A phenylalanine on one of the target's strands, two positions from a histidine, marks the middle of this site, with more aromatic rings and several aspartates around it. The target is a PEP-CTERM protein-sorting domain-containing protein from the Telluria group, and the binder is a helical minibinder of 92 residues.

Target sequence: MQAPILRRALLGAALLAGLAQQAGATITTFTGDTTGGPTWDRIDEDPGNWSFTPPVPDVTYRAYDVNALEYLDDINFATTCAFDCSMFIYTGAFDPANPTANFLFADSYAATNGAVFFHGPLEVGHYTILVTGEDATTSGFFSTTVSAIGAYEISPLNPVPEPAAWLMLGAGLAGLGVAARRRPAASLHTAD

Starting design: NKKMSDKEMGLAMVAMAIEKLKTHPEVEKSDEELEEIKEELEDKVEEAVENGKPPSLSWLMSGPKGKEVYKEYKEIMFEENAKLLAMEEALQ

Predicted structure:
């Protein structure tokens, strides 16, 4: 092994180890479109306003299950939208008939950056990420990036209509389910 | 496996946000100013938990100082997410 090759290999390994250590994270990206989604009466993103601000009716949304398979010390959800969007996070299930129940977090597109964020720890278990608009006329495409050190799984909760599923396949997949999913019945349980 | 109380989760969210602001070169607030904001946000976490309200960062930063810091925080997190995606592409 030549000294120049070994030095480049060591520098490359140190760089990759530094990036892995720095980001330290499994990164999952998924995309969607709130147009044509199920509707809810959208609550204000600030719980302090719930008694003053009535919910906005008929706002479309898409929902995703996040299953934290272990304690996630530092998880980041970053959603960018082609519209004035909001992201809501619930501990466990989201109930559109009871939208304040299990509320954990919300962020809205107030700064015109086109992005909403969650950054914090998550305990083991299920959470629902809701991507939604500011009102009934506000919907469109979004992309969410999830990063965390540790194991988690993400699954869409709103079934895609059959024609839309074909469009997702034809669009080259962006990796919504492929990058984030492992064969669940796989040898992992039997290897134990 | 760790289990965090609502108070511990809220305090962790505040600490993480303030640390991002302290370490970012374009944030004009001094460490002393950010510590004062952190203390106010910690008080809001304790108030929320005592009143049975969910600890959320959007609520915690809903006051005058919080709103100012929240915008800067969102810009930092947006920038960091873009860098993470760029680094992931470079590794492939």
């Amino acid at each position: 092994m030549q000294a120049p090759i070994l030095r480049r290999a060591l520098l490359g390994a140190a760089l990759l180890a530094g990036l892995a250590q720095q980001a330290g994270a499994t990164i999952t990206t998924f995309t969607g479109d709130t147009t044509g989604g199920p509707t809810w009466d959208r609550i204000d993103e600030d719980p302090g306003n719930w008694s003053f601000t009535p919910p906005v009716p008929d706002v479309t949304y898409r929902a995703y299950d996040v299953n934290a398979l272990e304690y996630l010390d530092d998880i980041n959800f970053a959603t960018t939208c082609a519209f004035d969007c909001s992201m809501f996070i619930y501990t466990g299930a989201f109930d559109p008939a009871n939208p304040t129940a299990n509320f954990l977090f919300a962020d809205s597109y107030a700064a015109t950056n086109g992005a909403v964020f969650f950054h914090g720890p998550l305990e083991v278990g299920h959470y629902t990420i809701l991507v939604t608009g500011e009102d009934a006329t506000t919907s469109g495409f979004f992309s969410t990036t999830v990063s965390a050190i540790g194991a988690y799984e993400i699954s869409p909760l709103n079934p895609v209509p059959e024609p839309a599923a074909w469009l997702m396949l034809g669009a080259g997949l962006a990796g919504l389910g492929v990058a984030a999913r492992r064969r669940p019945a796989a040898s992992l349980h039997t290897a134990d | 496996n760790k289990k965090m109380s609502d108070k511990e989760m809220g305090l962790a969210m505040v600490a993480m946000a303030i640390e991002k602001l302290k370490t970012h070169p374009e944030v004009e607030k001094s460490d002393e100013e950010l510590e004062e904001i952190k203390e106010e946000l910690e008080d809001k976490v304790e108030e929320a938990v005592e009143n049975g309200k969910p600890p959320s960062l959007s609520w915690l930063m809903s006051g005058p100082k919080g709103k100012e810091v929240y915008k800067e925080y969102k810009e930092i997190m947006f920038e960091e997410n873009a860098k993470l995606l760029a680094m992931e592409e470079a590794l492939q």

The structures and binding effects described here may be plausible, but all are computed and none is measured.

That central pair is target F117 and H119. At the start, binder helix 4 lies across it, with M77 against both residues, F78 against target T80, A115 and F117, and Y70 and K74 reaching target D107. Helix 1 rests on target F105 and the stretch from F118 to P121. Each trial makes swaps in the working design, meaning the best so far, and is compared with it.

Trial 1 swaps Y to E at position 73 and E to L at position 75, and underperforms in silico. The old residues only graze target H119 and N113, respectively. The variant has no reliable pose, so contacts cannot explain the loss, and the starting design stays.

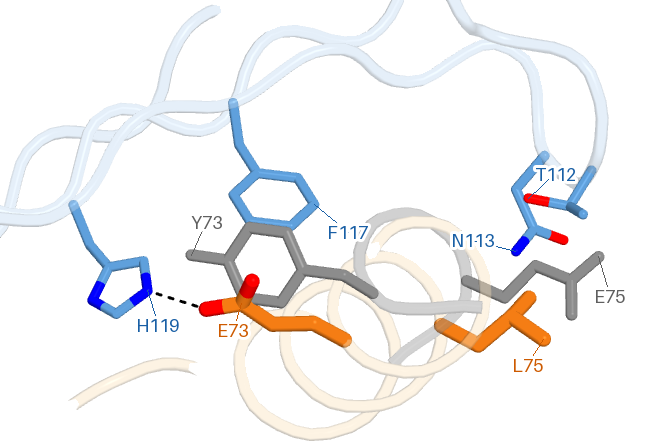
Y to E at position 73 and E to L at position 75 near target N113, F117 and H119, with old side chains gray, new ones orange and target residues blue. The close-ups each come from a single predicted structure, whose polar contacts are dashed; the text follows the consensus of the predictions, so the two can differ.

Trial 2 swaps K to P at position 3, A to K at position 12, W to Q at position 59 and K to L at position 71, for a large predicted gain. K12 keeps alanine's contact with target P121 and adds a salt bridge to target D73. Binder L71, and K67 in the shifted pose, now lie against target Y109, while positions 3 and 59 remain marginal. The new charge pair and ring contacts plausibly help, though no swap is isolated. All four enter the working design.

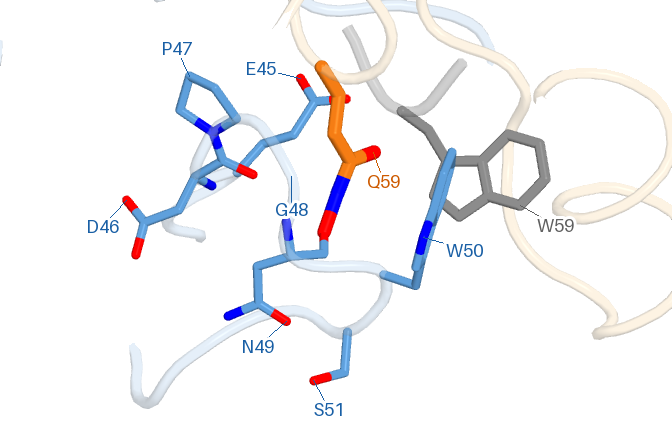
W to Q at position 59, beside target D46, P47 and N49.

Trial 3 swaps P to H at position 3, K to F at position 12, S to W at position 62 and K to L at position 67, and comes out far behind in the prediction. No dependable pose emerges. Phenylalanine cannot form the salt bridge to target D73, which is one possible cause.

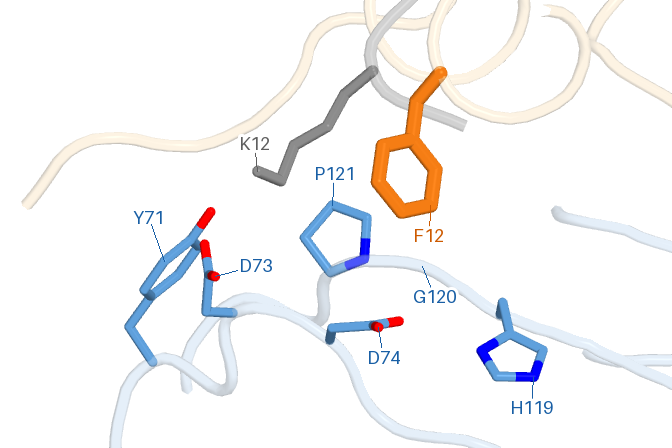
K to F at position 12, near target D73 and P121.

Trial 4 swaps K to Q at position 20, Y to P at position 70, F to R at position 78 and K to R at position 83. It is expected to hurt badly, and its pose is uncertain. Proline removes the hydroxyl that bonds to target D107 and may disrupt helix 4, while arginine brings a charge to a largely nonpolar patch.

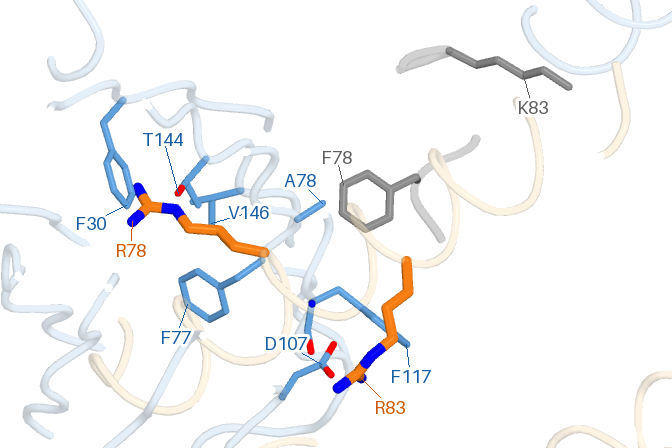
F to R at position 78 and K to R at position 83, laid onto the earlier pose, with target A78, D107 and F117.

Trial 5 swaps Q to D at position 59 and F to M at position 78, and is predicted to impair binding severely. Binder F78 spreads over target A78 to T80 and A115 to F117, whereas methionine reaches only A115. The new aspartate also sits close to target D46, so lost packing and charge repulsion could both contribute.

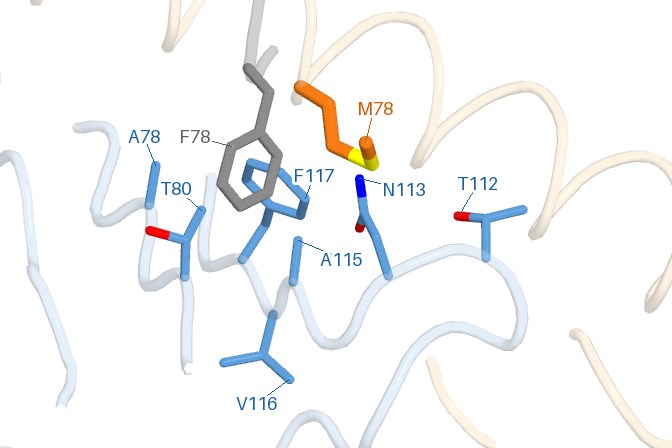
F to M at position 78, over target A78, T80, A115 and F117.

Trial 6 swaps Y to H at position 73 and L to A at position 84, and outperforms the working design in silico. Like tyrosine just before it, histidine packs against target F117 and H119 and hydrogen-bonds to H119. Position 84 remains peripheral. The explanation may lie in a shift of pose, which brings binder L57 onto target F105 and D107 and binder K53 onto target G48, at the cost of some helix 4 contacts. Both swaps are kept.

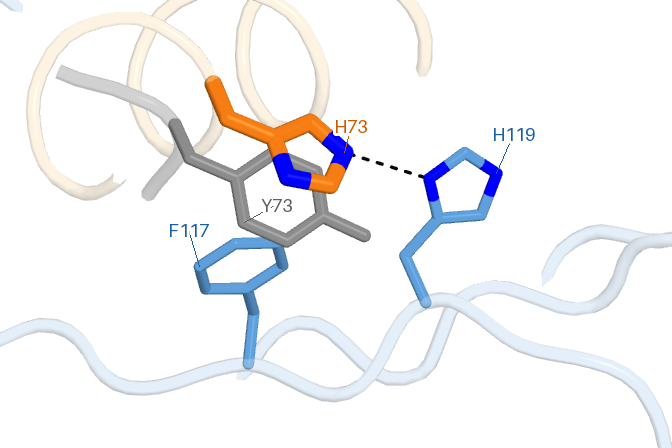
Y to H at position 73, beside target F117 and H119.

Trial 7 swaps S to V at position 56, E to V at position 75, M to Q at position 77 and L to Q at position 91. The predicted loss is large, with no trustworthy pose. Of the replaced residues, only M77 is well engaged, against target N76, F117 and H119, and a polar amide may suit those rings less well.

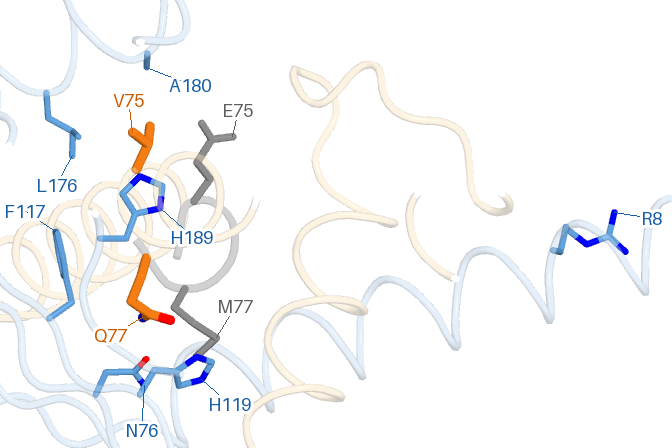
M to Q at position 77 and E to V at position 75, with target N76, F117 and H119.

Trial 8 swaps A to Y at position 84 and M to W at position 87, and underperforms by a wide margin in silico. The tyrosine hydrogen-bonds to target Q22 and leans on target I27, while the tryptophan finds no lasting partner. As the pose moves, binder K20, L57 and Y70 lose packing against target H119, F105 and D107, respectively. Bulk at the edge seems to cost contacts nearer the center.

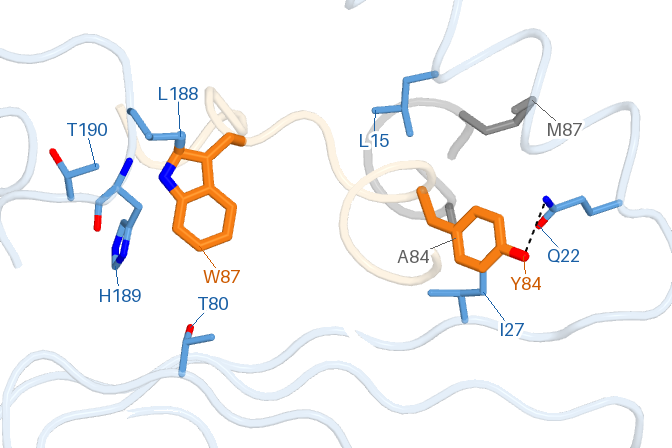
A to Y at position 84 and M to W at position 87, near target Q22 and I27.

Trial 9 swaps E to Y at position 26 and M to Y at position 77, and comes out well behind in the prediction, without a settled pose. Binder E26 has no regular partner, so suspicion falls on position 77, where a rigid ring may not fit as flexible methionine does.

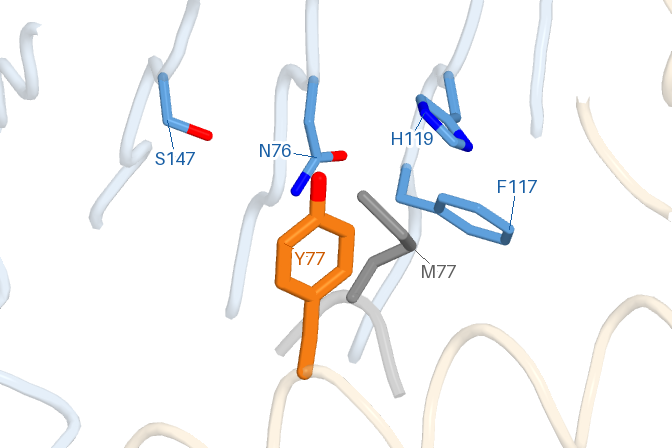
M to Y at position 77, laid onto the earlier pose, with target N76, F117 and H119.

Trial 10 swaps M to I at position 61, Y to F at position 70, H to T at position 73 and N to H at position 81, for a large predicted loss. I61 and T73 lose hold of the target. F70, lacking a hydroxyl, gives up target D107 and moves to target F105. H81 finds new packing but forfeits asparagine's hydrogen bonds to target N76 and S147. The new packing apparently cannot replace those polar anchors.

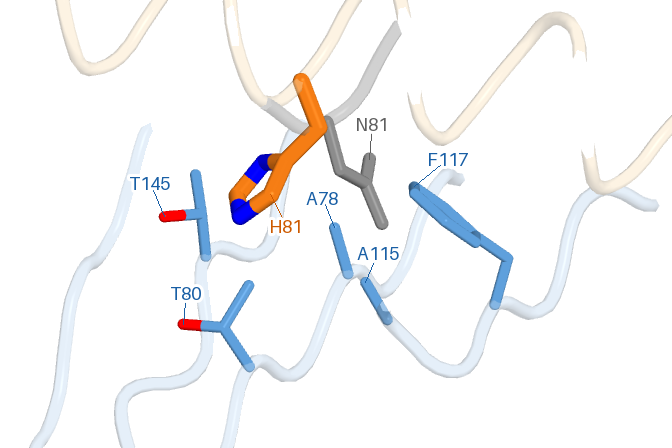
N to H at position 81, with the old binder laid onto the new pose, near target A78, T80 and F117.

Trial 11 swaps K to I at position 12 and Y to A at position 70, and is expected to hurt greatly. Isoleucine still touches target P121 but cannot pair with target D73. Alanine loses tyrosine's hold on target D107, Y109 and F117. Either loss could matter, and binder L60 also slips off target F105.

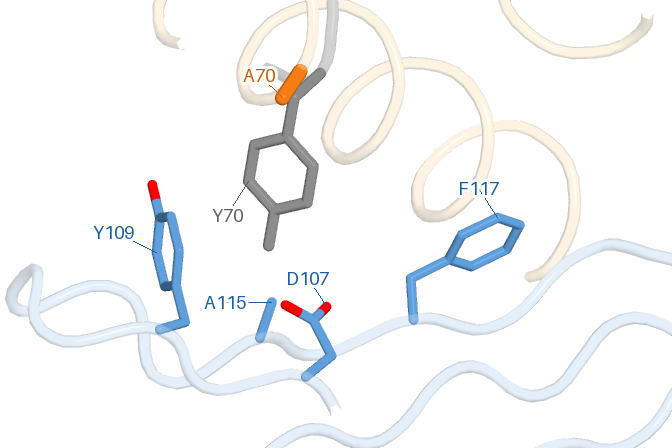
Y to A at position 70, facing target D107, Y109 and F117.

Trial 12 swaps L to F at position 85 and E to H at position 89, and leaves predicted binding about level. Leucine's packing on target I27 gives way to a faint contact with target T29, and position 89 stays unengaged. This end of helix 4 seems to tolerate some change. Neither swap is kept.

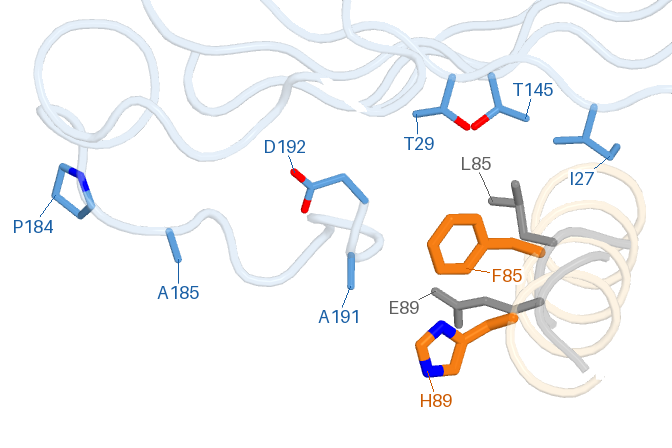
L to F at position 85 and E to H at position 89, near target I27 and T29.

Trial 13 swaps P to K at position 54 and E to R at position 88, and roughly ties in the prediction. Lysine rests on target P47 as proline does. Arginine adds packing and a hydrogen bond to the backbone of target I27, but this peripheral bond brings no evident benefit, and the working design stands.

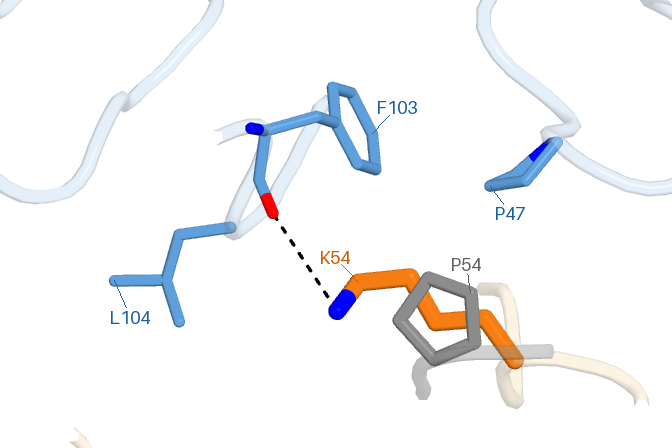
P to K at position 54, beside target P47, F103 and L104.

Trial 14 swaps L to V at position 60 and K to D at position 83, and is predicted to impair binding. The shorter valine no longer reaches target F105, and binder M61 leaves target Y109. Position 83 has no stable contact either way, so the lost packing is the likelier cause, despite a new hydrogen bond from binder S56 to target D46.

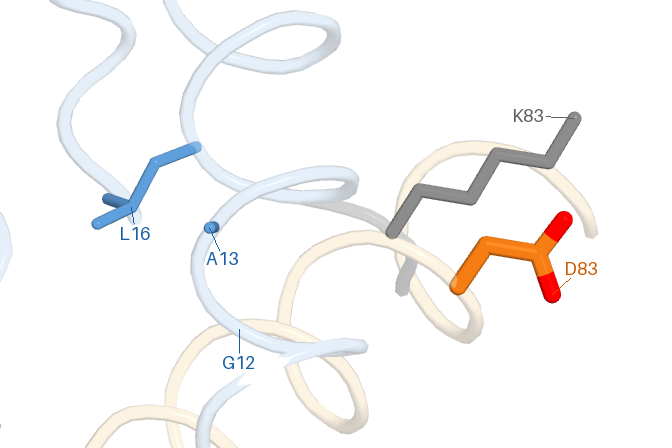
K to D at position 83, with target G12, A13 and L16.

Trial 15 swaps P to A at position 3, K to A at position 12, M to F at position 77 and E to Q at position 88, and underperforms heavily in silico. No convincing pose remains. Losing the salt bridge to target D73 and the methionine against target F117 are both plausible causes.

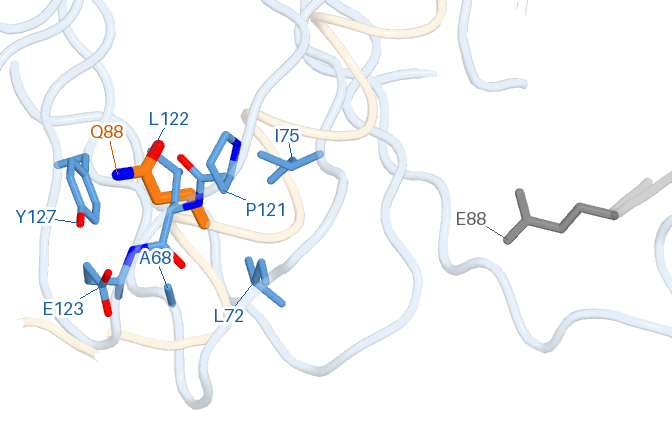
E to Q at position 88, laid onto the earlier pose, with target P121, L122 and E123.

Trial 16 swaps N to F at position 81 and A to V at position 82. The predicted loss is steep and the pose unresolved. Phenylalanine cannot make asparagine's hydrogen bonds to target N76 and S147, and, like histidine earlier, it may be too bulky here.

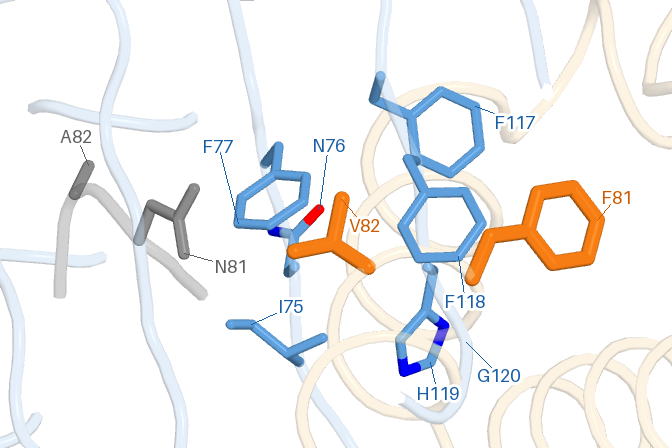
N to F at position 81 and A to V at position 82, laid onto the earlier pose, with target N76, F117 and H119.

Trial 17 swaps H to Y at position 73 and K to I at position 83, and falls far behind in the prediction. Tyrosine makes the same contacts as histidine, and isoleucine only brushes target L15 and L19. The pose shifts and binder L60 leaves target F105, but the contacts do not account for so large a drop.

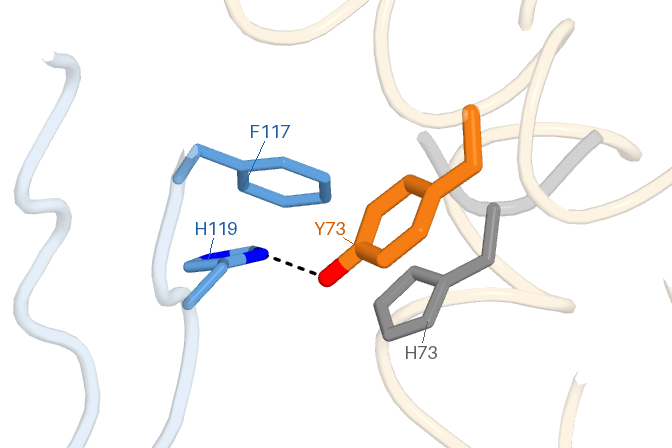
H to Y at position 73, beside target F117 and H119.

Trial 18 swaps M to L at position 4 and M to F at position 61, and is expected to hurt. L4 keeps target P121 and gains a backbone hydrogen bond with target E123, but loses target Y71. F61 misses target Y109, and binder L60 again leaves target F105. Methionine's reach and flexibility may suit both spots better.

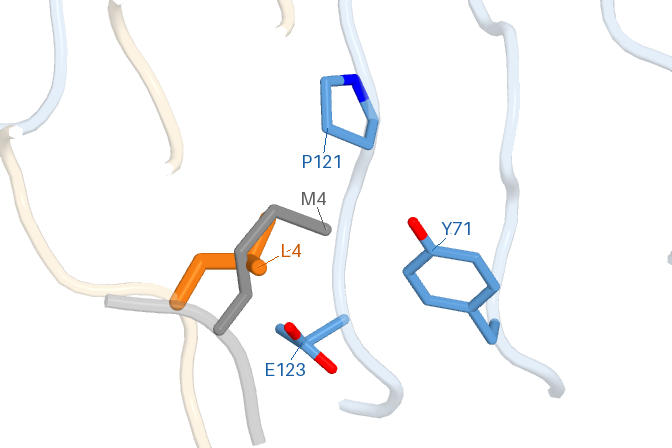
M to L at position 4, near target Y71, P121 and E123.

The best design overall comes from trial 6 and carries P3, K12, Q59, L71, H73 and A84. It comes out far ahead of the start in the prediction, with a confidently modelled interface.

Final design: NKPMSDKEMGLKMVAMAIEKLKTHPEVEKSDEELEEIKEELEDKVEEAVENGKPPSLSQLMSGPKGKEVYLEHKEIMFEENAKALAMEEALQ

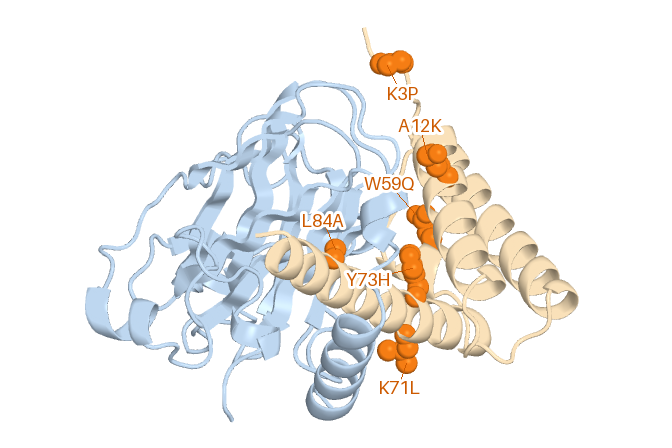
The final complex, with the target pale blue, the binder pale orange and side chains that differ from the start as orange spheres.

The predictions favor a binder whose helix 4 combines close packing with specific hydrogen bonds, although every trial changes several positions, so individual preferences are inferences. Position 70 wants a tyrosine for target D107, Y109 and F117. Position 73 wants a hydrogen-bonding ring against target H119, with histidine apparently preferred. Position 77 suits a flexible methionine on target F117 and H119, position 78 a broad aromatic over target A78, T80 and A115, and position 81 a small amide for target N76 and S147.

On the flanks, they favor a positive charge at position 12 for target D73, methionines in and near helix 1 around target P121, leucines at positions 57 and 60 on target F105, and methionine at position 61 on target Y109. Positions 54, 85, 88 and 89 look more permissive. Avoid an acid facing target D46, proline within helix 4, rings at positions 77 and 81, and bulky residues at positions 84 and 87 that may trade central contacts for peripheral ones.